Researcher: The target is a HEPN AbiU2-like domain-containing protein from Burkholderiales: MAPNTAKFGLATARDLFGKLEHDRDLLLRQRPENTEEQRLEEYEAFNFFVTAWHLHHDWLGNNAIEKPNHSLRKIADAHSHLKEVRHAIRGIANGSKHFSPREKLKVSVGPREISSYYSYFFGPQYAIDTKSFHFLMYELVVIVMEYFDWIFDDESPSSVPVALLEKLEKAKELRIARENHRNNSF

The starting design is a 63-residue minibinder: MTLDEALAKFSEEDQKKVKAMLNAYVDGDQAKAFKLMMDIPDSVVAQIGPQFLKLVELEKASR

Computed backbone of the complex, before any changes:
Amino acid sequence: MAPNTAKFGLATARDLFGKLEHDRDLLLRQRPENTEEQRLEEYEAFNFFVTAWHLHHDWLGNNAIEKPNHSLRKIADAHSHLKEVRHAIRGIANGSKHFSPREKLKVSVGPREISSYYSYFFGPQYAIDTKSFHFLMYELVVIVMEYFDWIFDDESPSSVPVALLEKLEKAKELRIARENHRNNSF
Amino acid sequence: MTLDEALAKFSEEDQKKVKAMLNAYVDGDQAKAFKLMMDIPDSVVAQIGPQFLKLVELEKASR
Repeated sequence: MAPNTAKFGLATARDLFGKLEHDRDLLLRQRPENTEEQRLEEYEAFNFFVTAWHLHHDWLGNNAIEKPNHSLRKIADAHSHLKEVRHAIRGIANGSKHFSPREKLKVSVGPREISSYYSYFFGPQYAIDTKSFHFLMYELVVIVMEYFDWIFDDESPSSVPVALLEKLEKAKELRIARENHRNNSF
Repeated sequence: MTLDEALAKFSEEDQKKVKAMLNAYVDGDQAKAFKLMMDIPDSVVAQIGPQFLKLVELEKASR
């Protein structure tokens, strides 16, 4: 007798990764043009990050992982930069800022802004800051997808992809530059 | 001014990256376009502002 489940037709970690891919496509399909579309983007962003957190924490963390790349998840769990990003995504997904002072959060989601570089194509972005990193929201989405692409690819190497690490290093440099700019402003 | 004329000042590698990003954008694949833009040096991205958006929109309208 099969137990009653709280999952619709999503049976495996790969099924949930398919949902995450759908959520990414929905979130990034078109720049928002007005306040209502911006609000929908917020809903879609929360859905994406909730799915990403559950995929890593609940579905890959359980003994039912069917992929041969289970060792990659262990490597990622021990990686300090990936751990910081993972904890930030947990903070977004849990919405803990509703119930805690902002000083307790390991992540902050700032108001929409974008450097002039990206705004002409993709519109203004939420800024997402962690202890070490500054991300535009879409940059973090890309980083999360590259992480899971690495995890779910049967041909993946046993080291964190260089392209992913380079994106994290850029986000770290941006975080430092923002702190330096703040310290030099009057 | 055409897209090719606007790109002529960049290295061949950077021209390829910008064209790949713009092709994805014109094709309506915004997720791919954003990912490709992340691989373009910031100094180059800073120079593909409003004029490039107009050129991309013109190419998109012609499809």

Where does it sit?

Modeller: On a largely helical site. Target Y117, Y118, Y120, F121 and F122 form an aromatic patch, accompanied by Y138, V142 and the loop from L28 to Q30. Charged residues include R24, E139, E146, K167 and K170. The binder faces this surface with helices 2 to 5. Every structure and binding outcome here is computed, and none is measured.

Researcher: Taking the starting design as the baseline, does A33S tighten or loosen the modelled complex?

Modeller: Neither; it is about unchanged. Binder A33, in helix 3, rests against target F122, and serine does the same. There appears to be room for a hydroxyl, but no benefit, so alanine stays.

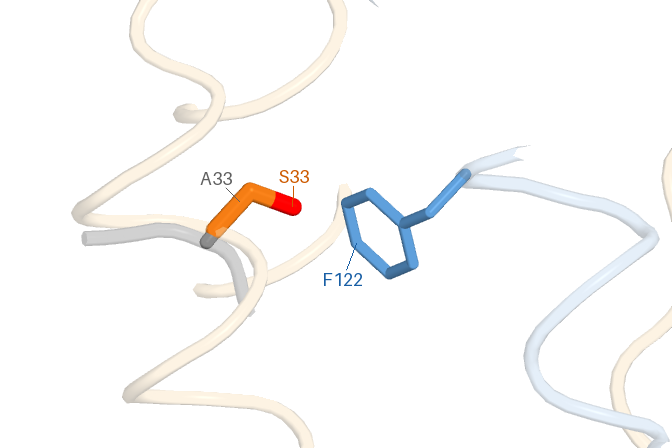
A33S beside target F122, with the old side chain in gray, the new one in orange and target residues in blue. The close-ups each come from a single predicted structure, whose polar contacts are dashed; a bond that most other predictions lack is treated as absent in the text.

Researcher: Is G49L tolerated without loss of affinity?

Modeller: No, predicted affinity falls sharply. The glycine in binder helix 4 only grazes target Y120. Leucine reaches target Y117 and F121, and binder F52 also meets F121, but binder L22 and Y25 lose that residue, including Y25's hydrogen bond to its backbone. The bulky side chain probably crowds the patch and displaces helix 2. Glycine stays.

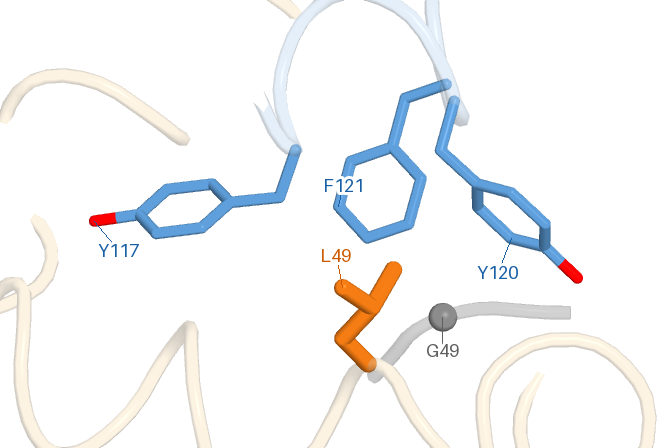
G49L with target Y117, Y120 and F121.

Researcher: How would you describe the impact of K16E on binding?

Modeller: Negligible, the model suggests. Neither lysine nor glutamate at this helix 2 position makes a lasting contact with the target, which may be why reversing the charge matters so little. The baseline stands.

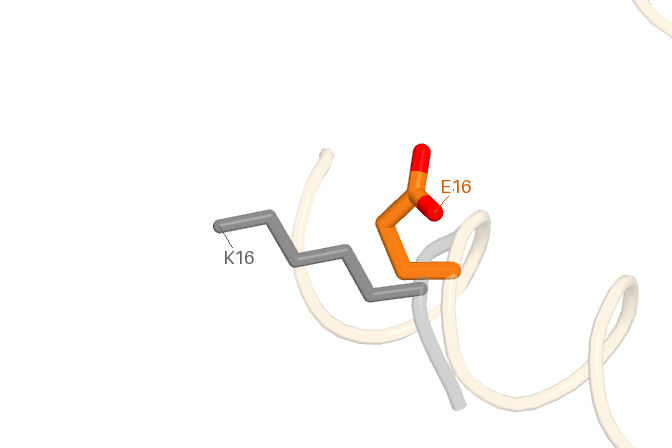
K16E, with no target residue near enough to draw.

Researcher: What does N23D do to complex formation?

Modeller: It is predicted to leave it essentially unaffected. This helix 2 residue has no steady target partner as either an amide or an acid, and the mutation is not kept.

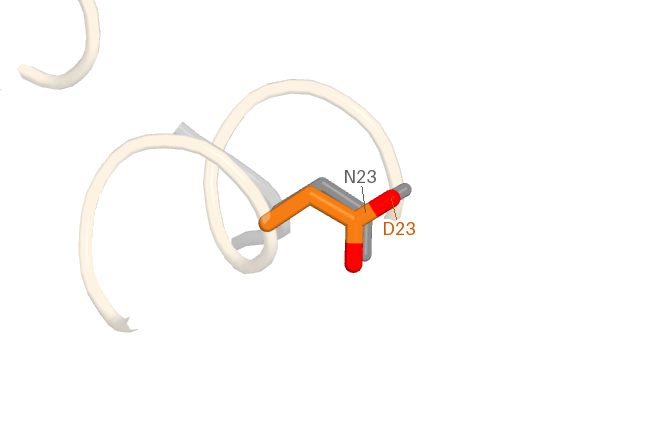
N23D, with no target residue within drawing range.

Researcher: Tell me whether M37N+L53D improves affinity.

Modeller: No, predicted affinity drops steeply. Binder M37 in helix 3 lies against target Y118, F121 and F122, while L53 in helix 5 meets Y120 and F121. With both replaced, the model cannot place the binder reliably, so there are no new contacts to interpret. Short polar side chains are plausibly costly to bury against these rings, though the two effects cannot be separated. Both mutations are dropped.

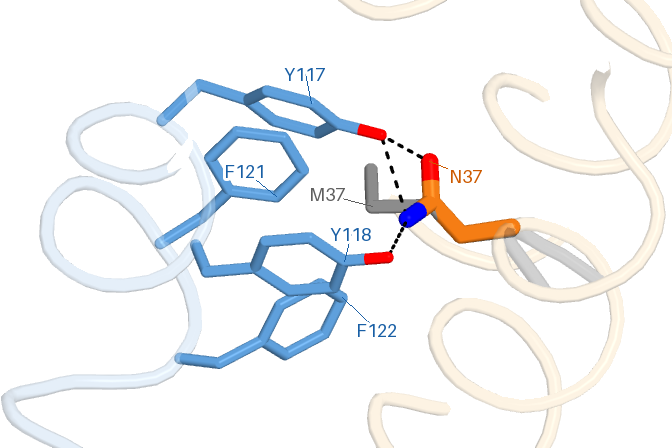
M37N with target Y117, Y118, F121 and F122.

Researcher: Does L22K+K35E show enhanced affinity over the baseline?

Modeller: No, predicted affinity is comparable. In helix 2, lysine gives up the leucine's contact with target F121, while binder M21 and F52 move onto that ring. In helix 3, E35 keeps target V142, leaves E146 and forms a salt bridge with R24. Gains and losses may cancel, or all may be small. The baseline is unchanged.

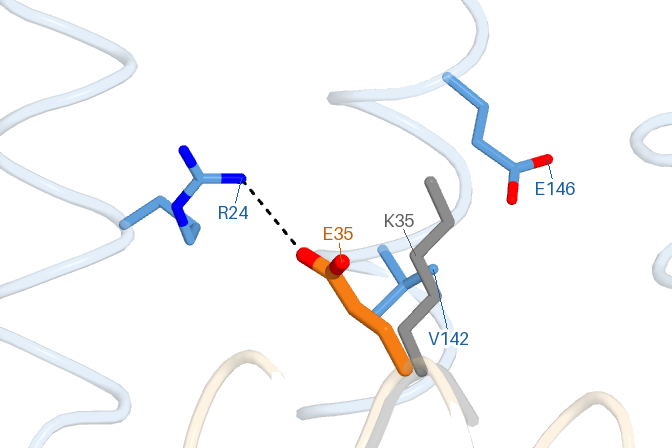
K35E with target R24, V142 and E146.

Researcher: In the model, does F34L+K35L tighten or loosen the complex?

Modeller: It loosens it. Binder F34, in helix 3, nestles among target Y118, F122, Y138, E139 and V142. Leucine keeps most of these, losing E139 and adding L28. L35 only brushes target V142 and E146, where lysine packed, and the salt bridge from binder D39 to target K167 disappears. A poorer fit at either position could be responsible, and neither mutation is kept.

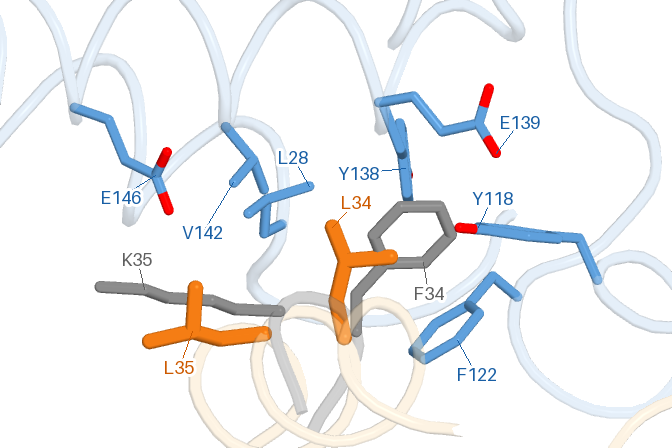
F34L+K35L with target L28, Y118, F122, Y138, E139, V142 and E146.

Researcher: Is L53A tolerated without loss of affinity?

Modeller: Yes, and predicted affinity even improves. Alanine gives up the leucine's contacts with target Y120 and F121, but neighbouring binder F52 now lies against both, and M21 reaches F121. My inference is that trimming this side chain lets others settle onto the patch. Leucine is therefore dispensable here, which makes M37N a suspect in the earlier pair, although aspartate could carry its own penalty. L53A joins the baseline.

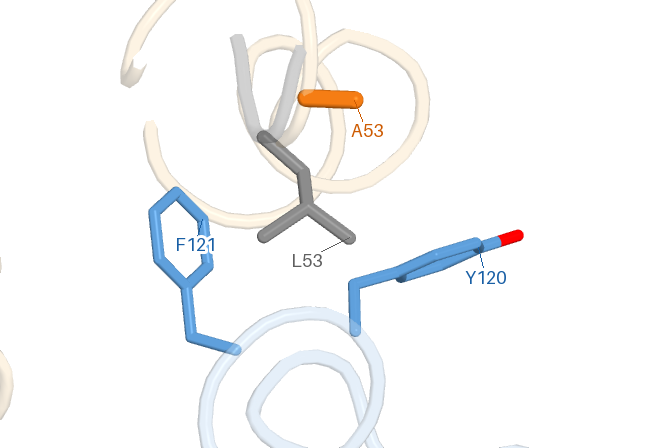
L53A with target Y120 and F121.

Researcher: What impact does F34R have on binding?

Modeller: A strongly negative one, by prediction. Arginine hydrogen-bonds to the backbone of target L28 and Q30 and touches L28, F122 and Y138, but abandons Y118, E139 and V142. Binder L22 also loses target F121. The new hydrogen bonds seem poor compensation for removing a ring from a largely hydrophobic pocket. F34 stays.

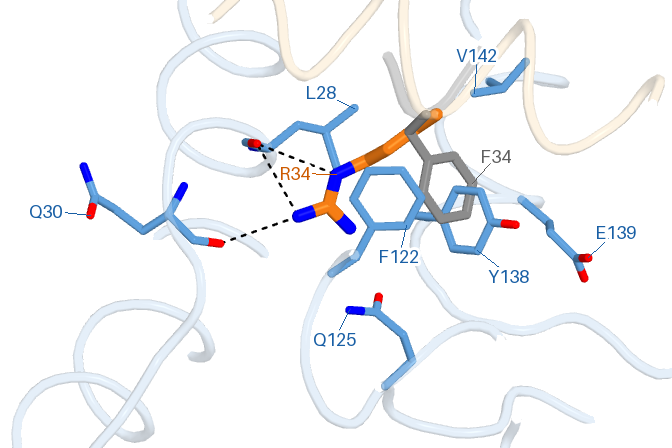
F34R with target L28, Q30, F122, Q125, Y138, E139 and V142.

Researcher: Predict the outcome of Q30Y+G49A on complex formation.

Modeller: It is predicted to be favoured. In helix 3, binder Q30 had hydrogen-bonded to the backbone of target L28 and R31. Tyrosine instead lies against target R29 and Q30, hydrogen-bonding to the latter. A49 packs against target Y117 and Y120, where glycine had only glancing contacts. Binder A31 gains target R24, while L22 loses F121 and P50 loses Y120. Alanine suits helices and may fill a gap too tight for leucine, but neither mutation can be credited alone. Both enter the baseline.

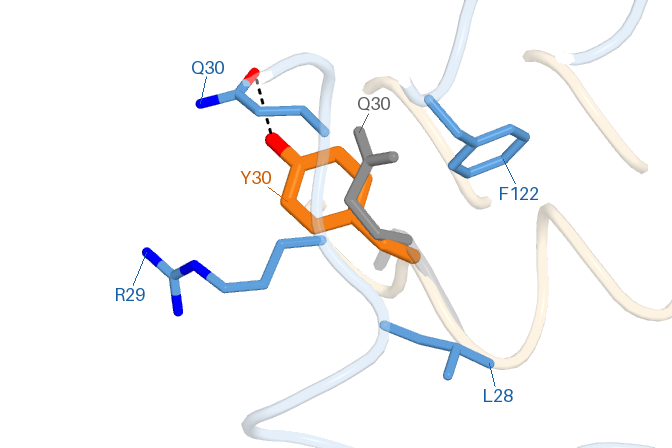
Q30Y with target L28, R29, Q30 and F122.

Researcher: Does A31K+F52L improve affinity?

Modeller: No, computed affinity drops a long way. Binder A31, in helix 3, sits against target R24 and L28. Lysine keeps both but brings a positive charge close to the arginine. In helix 5, L52 holds target F121 but loses Y120, and nearby contacts reshuffle, with binder A49 also leaving Y120 and A53 reaching it. Charge repulsion is a plausible cause, though F52L may contribute. Both are discarded.

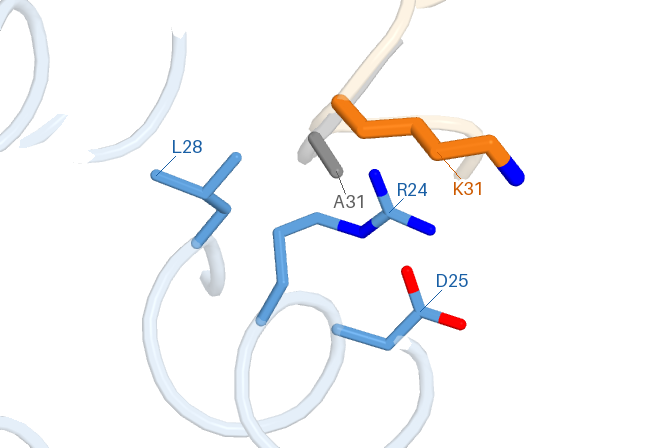
A31K with target R24, D25 and L28.

Researcher: Does the F34M variant show enhanced affinity over the baseline?

Modeller: No, predicted affinity is greatly diminished. Methionine touches the same target residues as phenylalanine, so the contacts alone do not explain it. Perhaps a flexible chain cannot match a flat, rigid ring among target Y118, F122 and Y138. F34 remains.

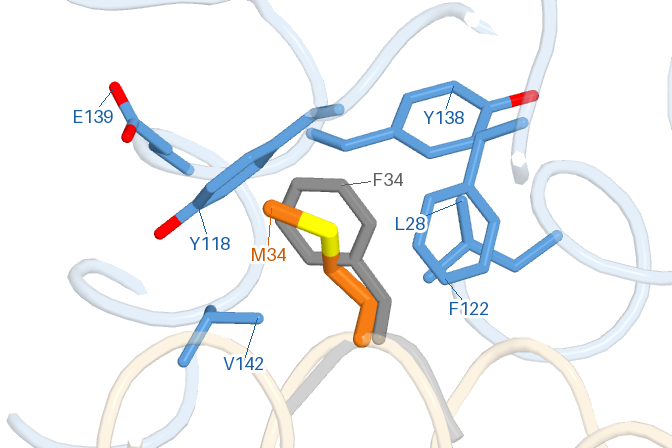
F34M with target L28, Y118, F122, Y138, E139 and V142.

Researcher: Does F52Q tighten or loosen the modelled complex?

Modeller: It tightens it. Glutamine keeps the phenylalanine's contacts with target Y120 and F121, and binder L22 regains F121. The slimmer, polar side chain may suit a partly exposed edge of the patch, but these small contact changes do not settle the reason. F52Q is carried forward.

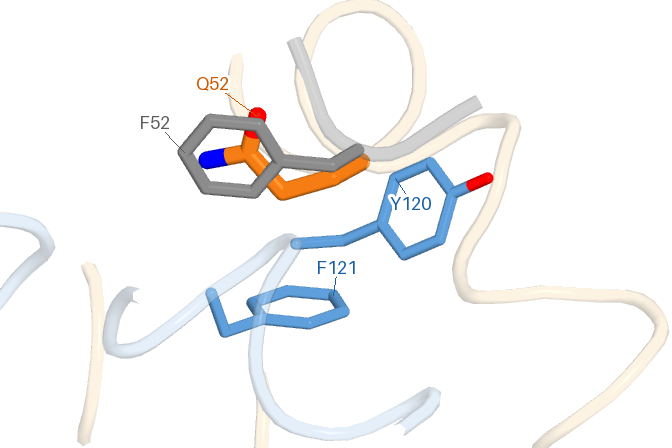
F52Q with target Y120 and F121.

Researcher: Is F34I tolerated without loss of affinity?

Modeller: No, the model predicts a loss. Isoleucine keeps target F122, Y138 and V142 and adds L28, but lets go of Y118 and E139. Binder Y30 loses its hydrogen bond to target Q30, and new contacts from binder Y30 to target L28 and M38 to I143 apparently do not compensate. As with the other replacements, hydrophobic or charged, the ring's shape seems to be missed. F34 is retained.

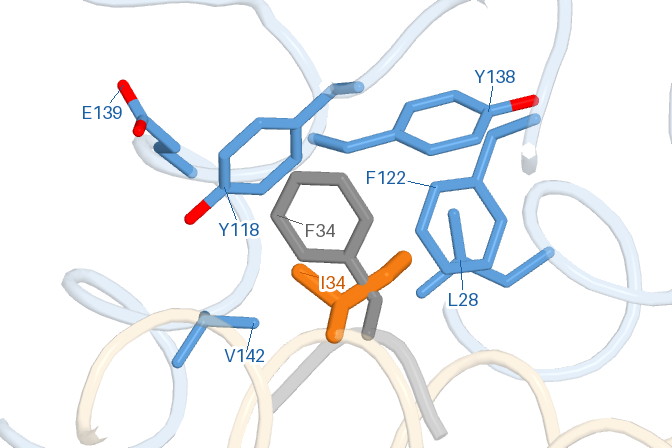
F34I with target L28, Y118, F122, Y138, E139 and V142.

Researcher: How would you describe the impact of Y25V+Y30Q?

Modeller: Negative, according to the prediction. Binder Y25, in helix 2, lies against target F121 and F122 and hydrogen-bonds to the F121 backbone. Valine, short and without a hydroxyl, scarcely reaches F121. Restoring binder Q30 recovers the backbone hydrogen bonds to target L28 and R31 but gives up R29. Binder F34 also loses target V142. Either missing tyrosine could account for the decline, and both stay in the baseline.

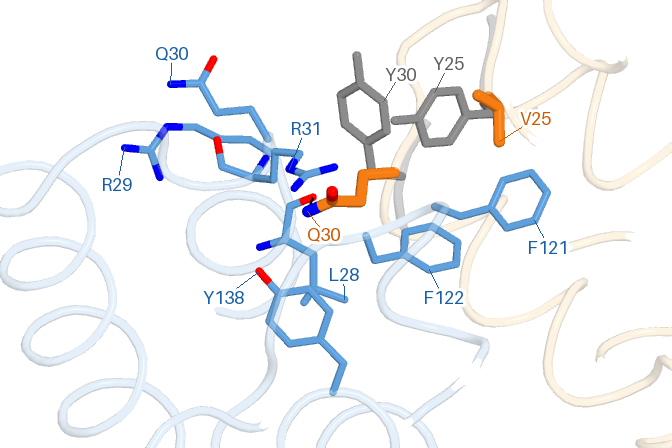
Y25V+Y30Q with target L28, R29, Q30, R31, F121, F122 and Y138.

Researcher: What does A46E do to complex formation?

Modeller: It is predicted to make little difference. Glutamate in helix 4 touches target Y117 as alanine did, with no new salt bridge, while binder Y30 slips off target F122. The charge can probably point into solvent. Alanine stays.

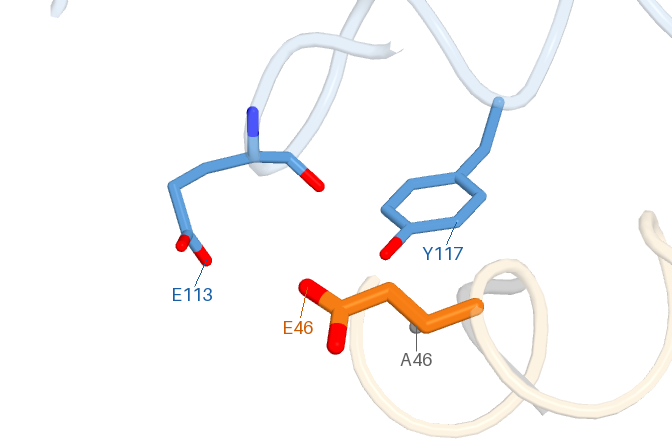
A46E with target E113 and Y117.

Researcher: Tell me whether A33S improves affinity on the current baseline.

Modeller: No, predicted affinity is steady. Serine again matches alanine's contact with target F122, so either small residue appears to fit. The mutation is not adopted.

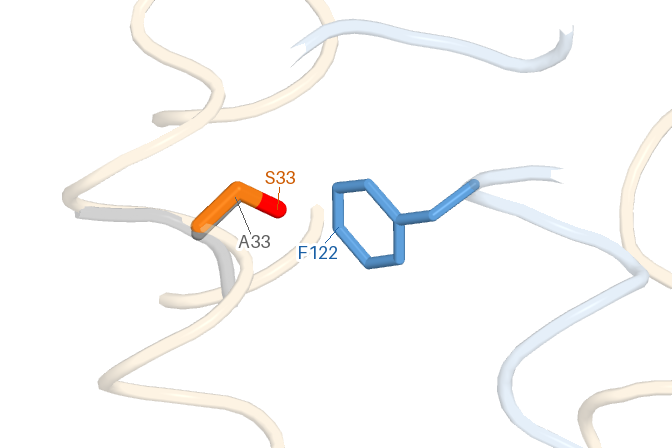
A33S next to target F122.

Researcher: Which design is best overall?

Modeller: The one carrying Q30Y+G49A+F52Q+L53A. It has a confidently modelled interface and is predicted to bind far better than the start: MTLDEALAKFSEEDQKKVKAMLNAYVDGDYAKAFKLMMDIPDSVVAQIAPQQAKLVELEKASR

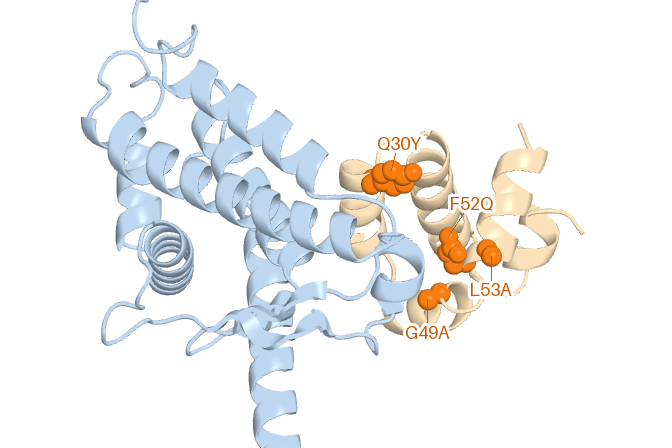
The final complex, with the target in pale blue, the binder in pale orange and side chains that differ from the start as orange spheres.

Researcher: What does this target want from a binder?

Modeller: The predictions favour phenylalanine at binder position 34, set among target Y118, F122, Y138, E139 and V142. Around it, they favour keeping M37 against the aromatic patch and Y25 hydrogen-bonded to the target F121 backbone, although both were changed only in pairs. Binder M21 and L22 also cover F121, M38 lies against target V142, and D42 pairs with target K170.

Along target Y117, Y120 and F121, modest side chains fare well: alanine at binder 53, glutamine at 52, and alanine at 49, the last adopted together with Y30 against the target loop. Binder positions 16, 23, 33 and 46 tolerate the polar changes tried.

The predictions argue against replacing F34, even with another hydrophobic residue, and against leucine's bulk at binder 49. Less certainly, they also disfavour a short polar residue at binder 37 and a positive charge at binder 31, beside target R24.